The target is Abu_0255, a UPF0102 family protein from Campylobacterota. Its binding site spans a helical stretch, neighbouring strands and the loop at the end of the chain, and mixes hydrophobic side chains with charged and polar groups.

Target sequence: MSKEKGDIAEKKAISFLEKSNFEIVEKNFYAKKLGEIDIIAQRNKIYHFIEVKSANDYETAINNITSQKLSKIKRSVDFYIQKNNLNISYSIDVIIVVDDKIELLENITM

Starting design, a helical minibinder of 65 residues: MTAEEMIEVLKAQLLVLFRRLLGGDPNREEIKERLKKNIYAWILLQHGNPTDEEMEFIRRLIAQQ

All structures and outcomes here are computed predictions, untested by experiment. Each variant is made from the reference, meaning the best design so far, and compared with it. Swaps are always in the binder.

What happens with L15Y/R28M? In the starting design, L15 on helix 1 rests against target E59 and I62, while R28 on helix 2 forms a salt bridge with target E103. The pair is expected to reduce affinity, and the variant cannot be placed reliably on the target. Methionine cannot keep the salt bridge and tyrosine may crowd the leucine's space, so either swap could be responsible.

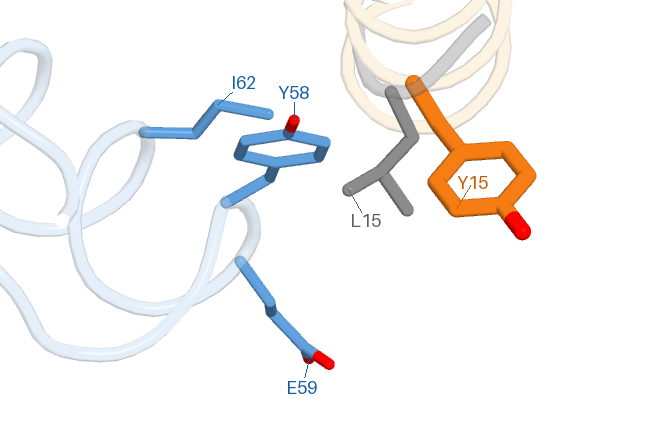
L15Y overlaid on the reference pose near target Y58, E59 and I62, with the old side chain gray, the new one orange and target residues blue. These views use one predicted model apiece and draw its polar contacts as dashes; the text goes by what most predictions agree on, which may be fewer bonds.

Does K37Q make a difference? K37, on binder helix 2, lies against target M110. The swap is predicted to be harmless but brings no gain, so lysine stays. The variant's binding geometry is uncertain, though the outcome suggests that a positive charge matters little here.

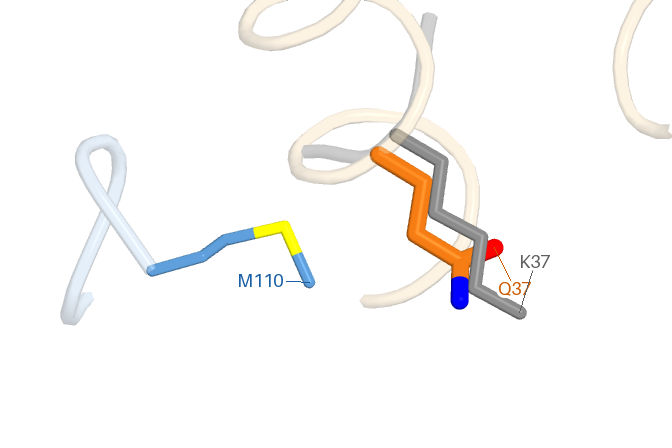
K37Q beside target M110.

How does R28Y/K32Y fare? Both original residues reach from helix 2 to form salt bridges with target E103, and K32 also touches target L105. The predicted effect is negative. No dependable model of the complex emerges, but removing two positive charges beside a glutamate is a plausible cause.

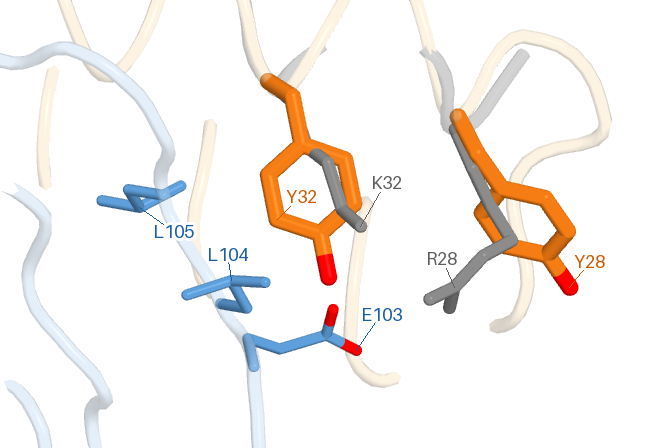
R28Y/K32Y overlaid on the reference pose, with target E103, L104 and L105.

What does I43W do? I43, on binder helix 2, sits against target T66 and L70. The swap is expected to enhance affinity, and this variant becomes the reference. Tryptophan keeps both contacts, reaches target I108 and hydrogen bonds to the target backbone at I65 and Q68. Elsewhere, binder L22 picks up target V98, while binder H47 loses its hydrogen bond to the backbone of target T66. The indole probably suits this spot because it offers both a broad hydrophobic face and a hydrogen bond donor.

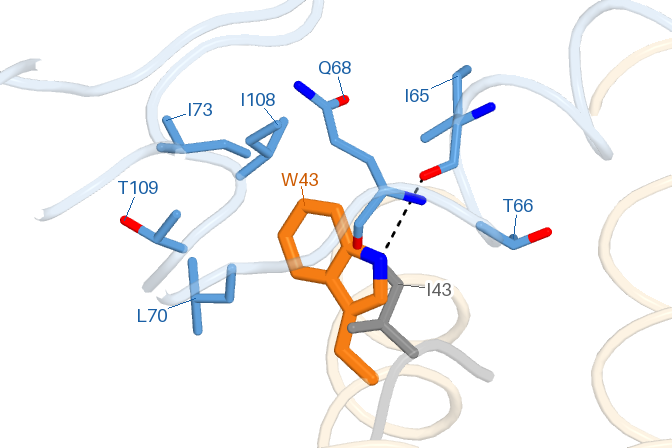
I43W among target I65, T66, Q68, L70 and I108.

What is the effect of R19Y? R19, on binder helix 1, leans on target Y58. The swap is predicted to be harmful, and the new tyrosine's contacts are unresolved. Arginine's flexible chain and flat, charged tip may fit against the target's ring in a way that a stiffer aromatic side chain cannot.

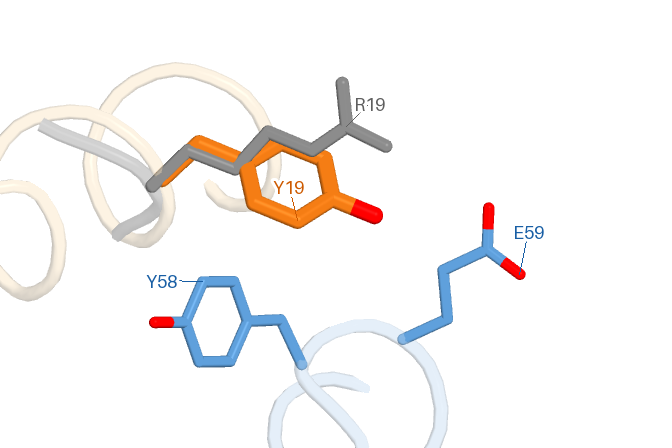
R19Y near target Y58 and E59.

How does R19V/Y40F compare? Binder R19 contacts target Y58, and Y40 on helix 2 contacts target M110. Together the swaps are expected to reduce affinity, with no clear binding arrangement. Valine may be too short to replace arginine, and phenylalanine lacks tyrosine's hydroxyl, but their effects cannot be separated.

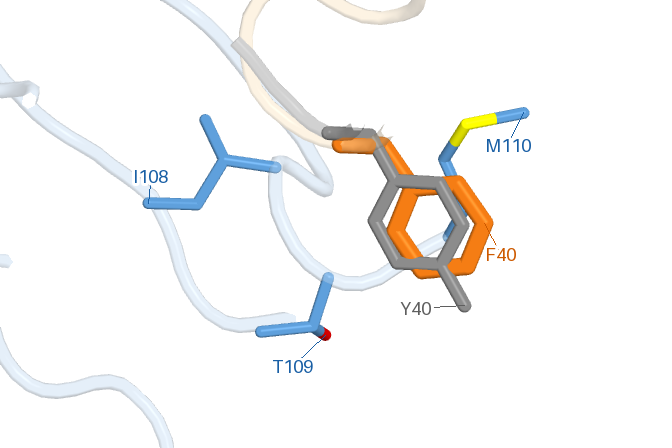
Y40F with target I108, T109 and M110.

What follows from F18Y? F18, on binder helix 1, nestles among target Y58, I62 and I96. The predicted effect is negative, and the binder's placement becomes uncertain. Since the only addition is a hydroxyl, this hydrophobic patch likely lacks the room or a hydrogen bond partner for it.

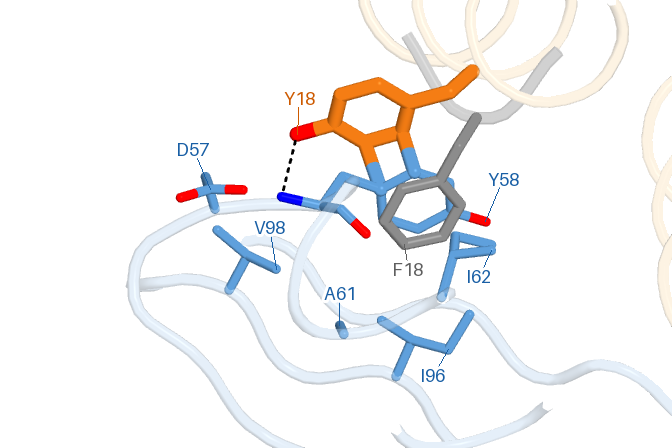
F18Y among target Y58, A61, I62, I96 and V98.

What about L21F/Y40T? L21 on binder helix 1 touches target E103, and binder Y40 touches target M110. This variant is expected to reduce affinity sharply, and its contacts cannot be assigned. Small, branched threonine may cover the target's terminal loop poorly, although this pair alone cannot show which swap is at fault.

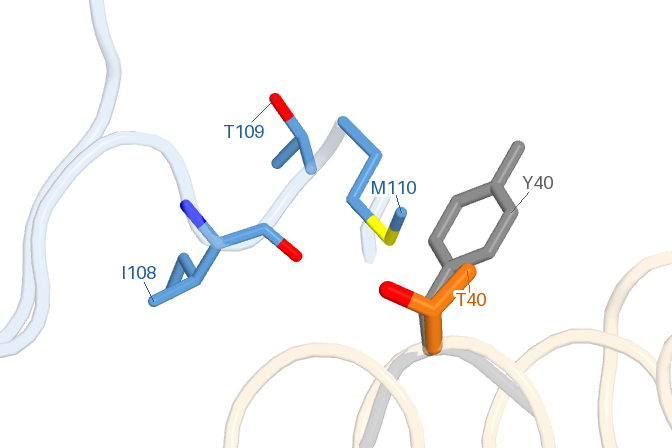
Y40T overlaid on the reference pose, with target I108, T109 and M110.

How does the binder respond to R28K/Y40N? Its R28 pairs with the charge of target E103, while its Y40 meets target M110. The combination is predicted to be harmful. Lysine preserves the salt bridge and asparagine still reaches M110, but binder W43 loses touch with target L70. The contacts change little and explain the result only partly; removing the aromatic ring may loosen packing along helix 2.

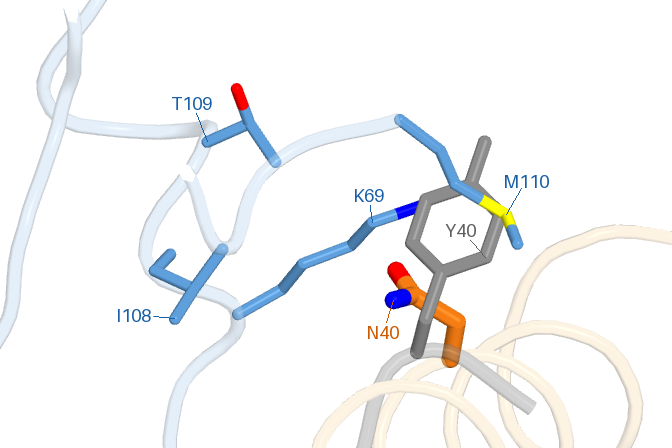
Y40N near target K69, I108, T109 and M110.

What comes of R28F/K32R? In the reference, both binder residues form salt bridges with target E103. K32 also contacts target L105 and hydrogen bonds to the backbone of target L104. The predicted effect is negative, with no trustworthy structure to inspect. Phenylalanine removes a charge partner for E103, and arginine, though still positive, may not fit as lysine does.

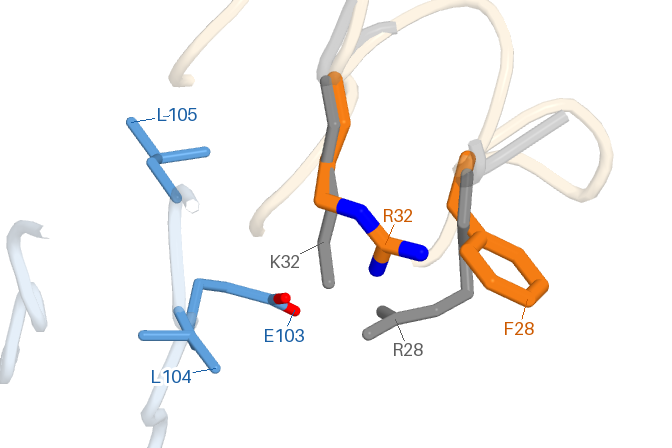
R28F/K32R overlaid on the reference pose beside target E103, L104 and L105.

Where does L22F/W43G lead? L22 on binder helix 1 touches target Y58, V98, K101 and E103. Binder W43 lies against target T66, L70 and I108 and bonds to the nearby backbone. The predicted effect is neutral, and the reference is kept. F22 trades target V98 for I96 and I102, whereas G43 makes no lasting contact. Binder L35 also gains target L105, and binder R19 loses target Y58. Better packing at position 22 may be offsetting the missing tryptophan.

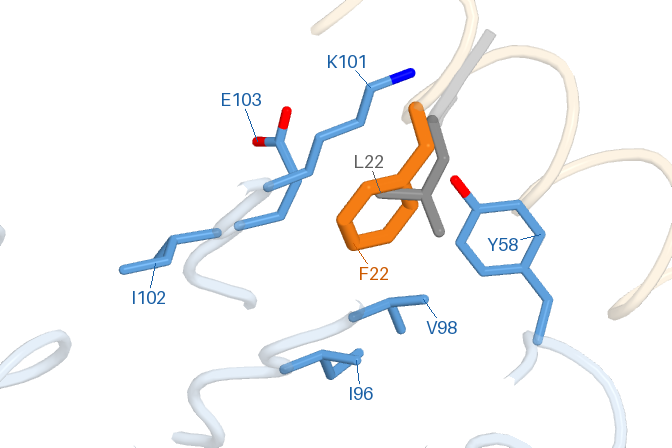
L22F among target Y58, I96, V98, K101, I102 and E103.

What happens with L21F/L22F? These adjacent helix 1 leucines both touch target E103, and L22 also meets target Y58, V98 and K101. The pair is predicted to be helpful and joins W43 in the reference. F21 extends to target L105, while F22 exchanges target V98 for I96 and adds a backbone hydrogen bond to target Y58.

Along binder helix 2, K36 gains target L105, I39 gains target I108 and Y40 bonds to the backbone of target T109, although K32 loses its salt bridge. The larger rings probably cover the target's strands more fully, but neither can take the credit alone.

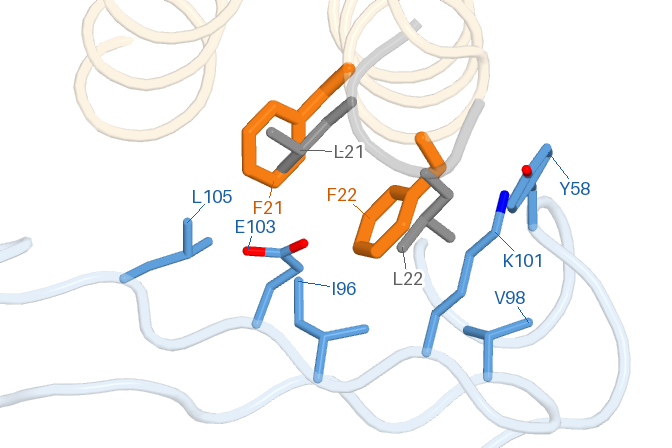
L21F/L22F with target Y58, I96, K101, E103 and L105.

How does K36Y/Y40G fare? On binder helix 2, K36 rests on target L105 and hydrogen bonds to the backbone of target E106. Binder Y40 now spans target I108, T109 and M110. The predicted effect is strongly negative, and no convincing bound arrangement is found. Tyrosine may be unable to reproduce lysine's backbone bond, while glycine removes a whole ring and tends to destabilize helices.

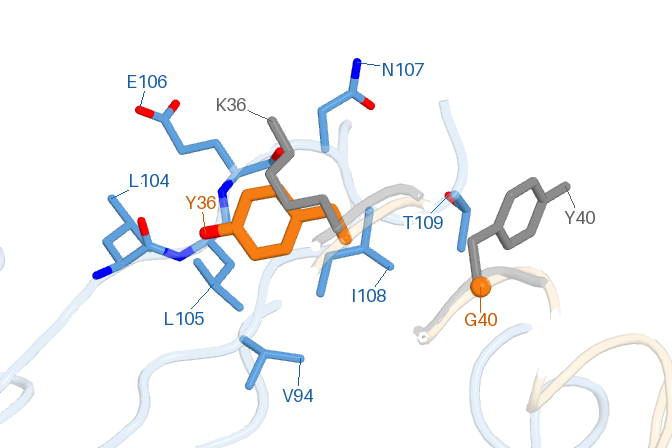
K36Y/Y40G overlaid on the reference pose near target L105, E106, I108 and T109.

What does W42V/H47E change? Toward the end of binder helix 2, W42 touches target T66 and bonds to its backbone, and H47 lies against target K69. The swaps are expected to enhance affinity, and both are carried forward. V42 still touches T66, and binder Q46 now supplies a bond to that backbone. E47 settles against target L70 and S71, hydrogen bonding to both backbones and to the serine side chain.

Farther away, binder L15 gains target Y58 and binder K32 recovers its salt bridge, while binder F22 and Y40 lose their recently added hydrogen bonds. Carboxylates suit the exposed backbone NH groups at the start of a helix, so E47 may be capping the target's helix, though valine could also contribute.

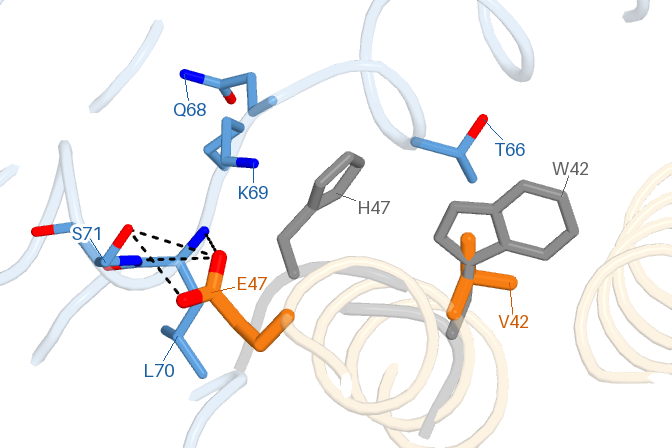
W42V/H47E beside target T66, K69, L70 and S71.

What is the result of W43K/E47D? Binder W43 now sits among target T66, Q68, L70, I73, V94, I108 and T109, and binder E47 bonds to target L70 and S71. The variant is predicted to be very harmful. Lysine only grazes L70, aspartate holds no stable contact, and binder K36, I39 and Y40 all lose target I108. Lysine is probably a poor filler for this largely hydrophobic pocket, and aspartate, one carbon shorter than glutamate, may fall short of its partners.

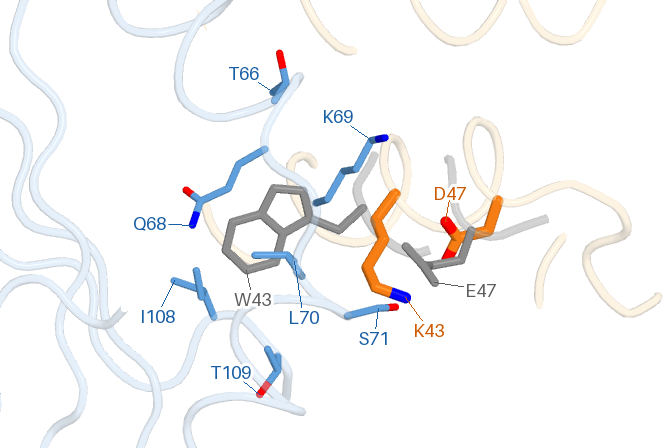
W43K/E47D with target T66, Q68, L70, S71 and I108.

How does F21D/L44F compare? Binder F21 lies against target E103, while L44 on helix 2 just brushes target L70. These swaps are expected to reduce affinity greatly. D21 puts a negative charge close to E103, and F44 finds no consistent partner. Binder L35 gains target L105, but binder Y40 and W43 lose contacts with the target's terminal loop. Charge repulsion is a likely cause, although a cost from F44 cannot be excluded.

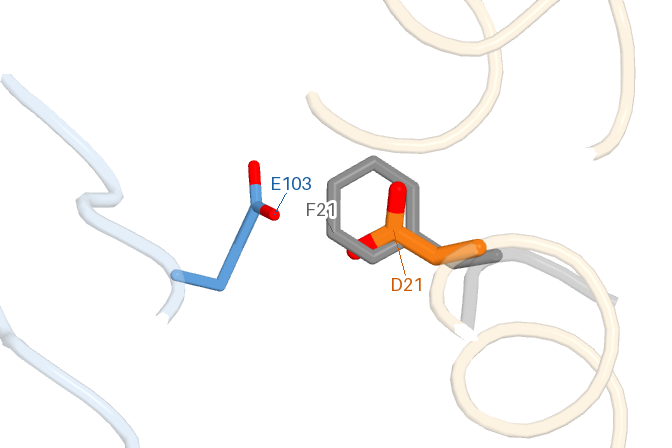
F21D next to target E103.

What about K32F? Binder K32 runs alongside target E103 and L105, forming a salt bridge with the glutamate. This single swap is predicted to be highly harmful, and it leaves the binding geometry undetermined. Lysine offers a slim hydrocarbon stem for the leucine and a positive tip for the acid, a mixed role that a bulky, uncharged ring probably cannot fill.

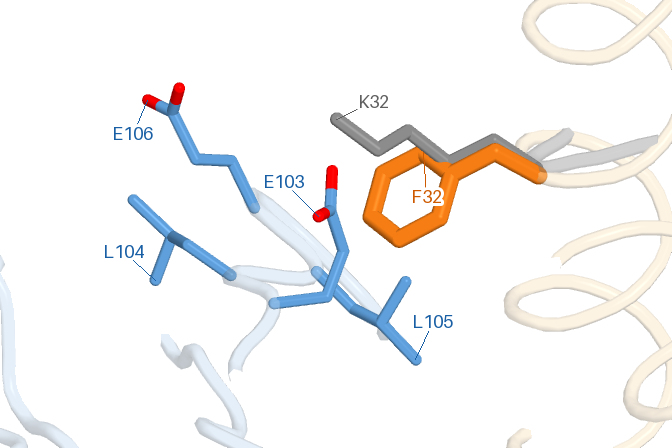
K32F overlaid on the reference pose, with target E103, L104, L105 and E106.

Does L35I matter? In the reference, L35 on binder helix 2 has no persistent contact with the target. The swap is expected to enhance affinity substantially, and it is kept. Isoleucine makes only glancing contact with target L105, so the contacts do not explain the size of the gain. A change in how the binder's own helices pack is one possibility.

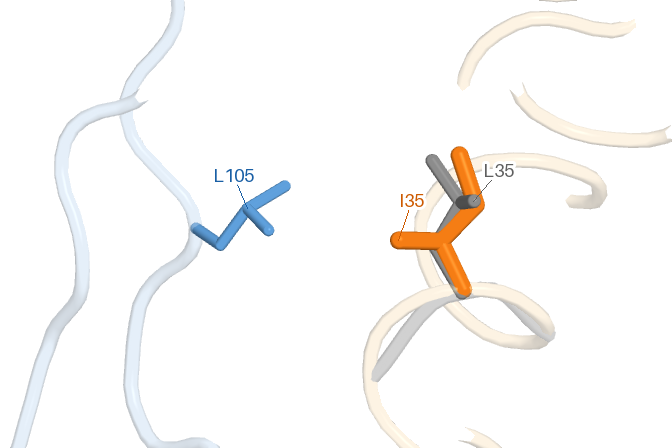
L35I near target L105.

The best design overall carries L21F/L22F/L35I/W42V/I43W/H47E. It is predicted to bind far better than the starting design, and its interface is modelled with confidence.

Final sequence: MTAEEMIEVLKAQLLVLFRRFFGGDPNREEIKERIKKNIYAVWLLQEGNPTDEEMEFIRRLIAQQ

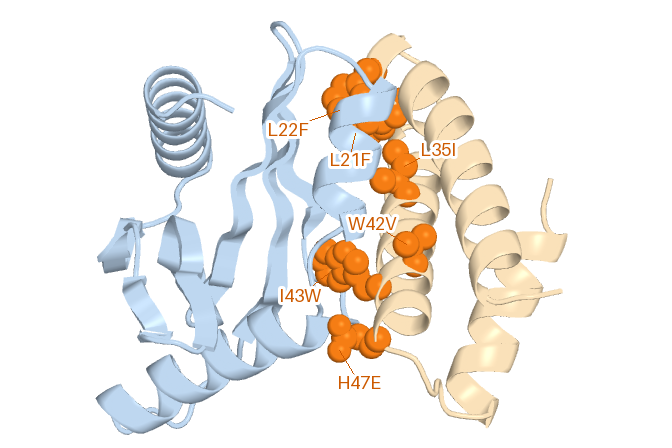
The whole final complex, with the target pale blue, the binder pale orange and side chains that differ from the start as orange spheres.

The predictions favor a binder with two aromatic anchors. On helix 1, F18 and F22 cover the target patch around Y58 and I96, with F21 beside target E103, L14 and L15 against target I62, and R19 against target Y58. On helix 2, W43 fills the pocket lined by target L70, I73, V94 and I108 and bonds to the backbone of target I65, while Y40 rests on the terminal loop.

Around these anchors, the favored binder has long polar side chains: R28 and K32 near target E103, K36 at the backbone of target E106, and E47, introduced together with V42, at target L70 and S71. Isoleucine is preferred to leucine at binder position 35 despite scant contact, and position 37 tolerates glutamine.

The predictions argue against tyrosine at binder positions 18 and 19 and an aromatic ring at 32. With less certainty, because the swaps come in pairs, they also disfavor an acid at 21, loss of the positive charge at 28, replacement of Y40, and lysine at 43 combined with the shorter aspartate at 47.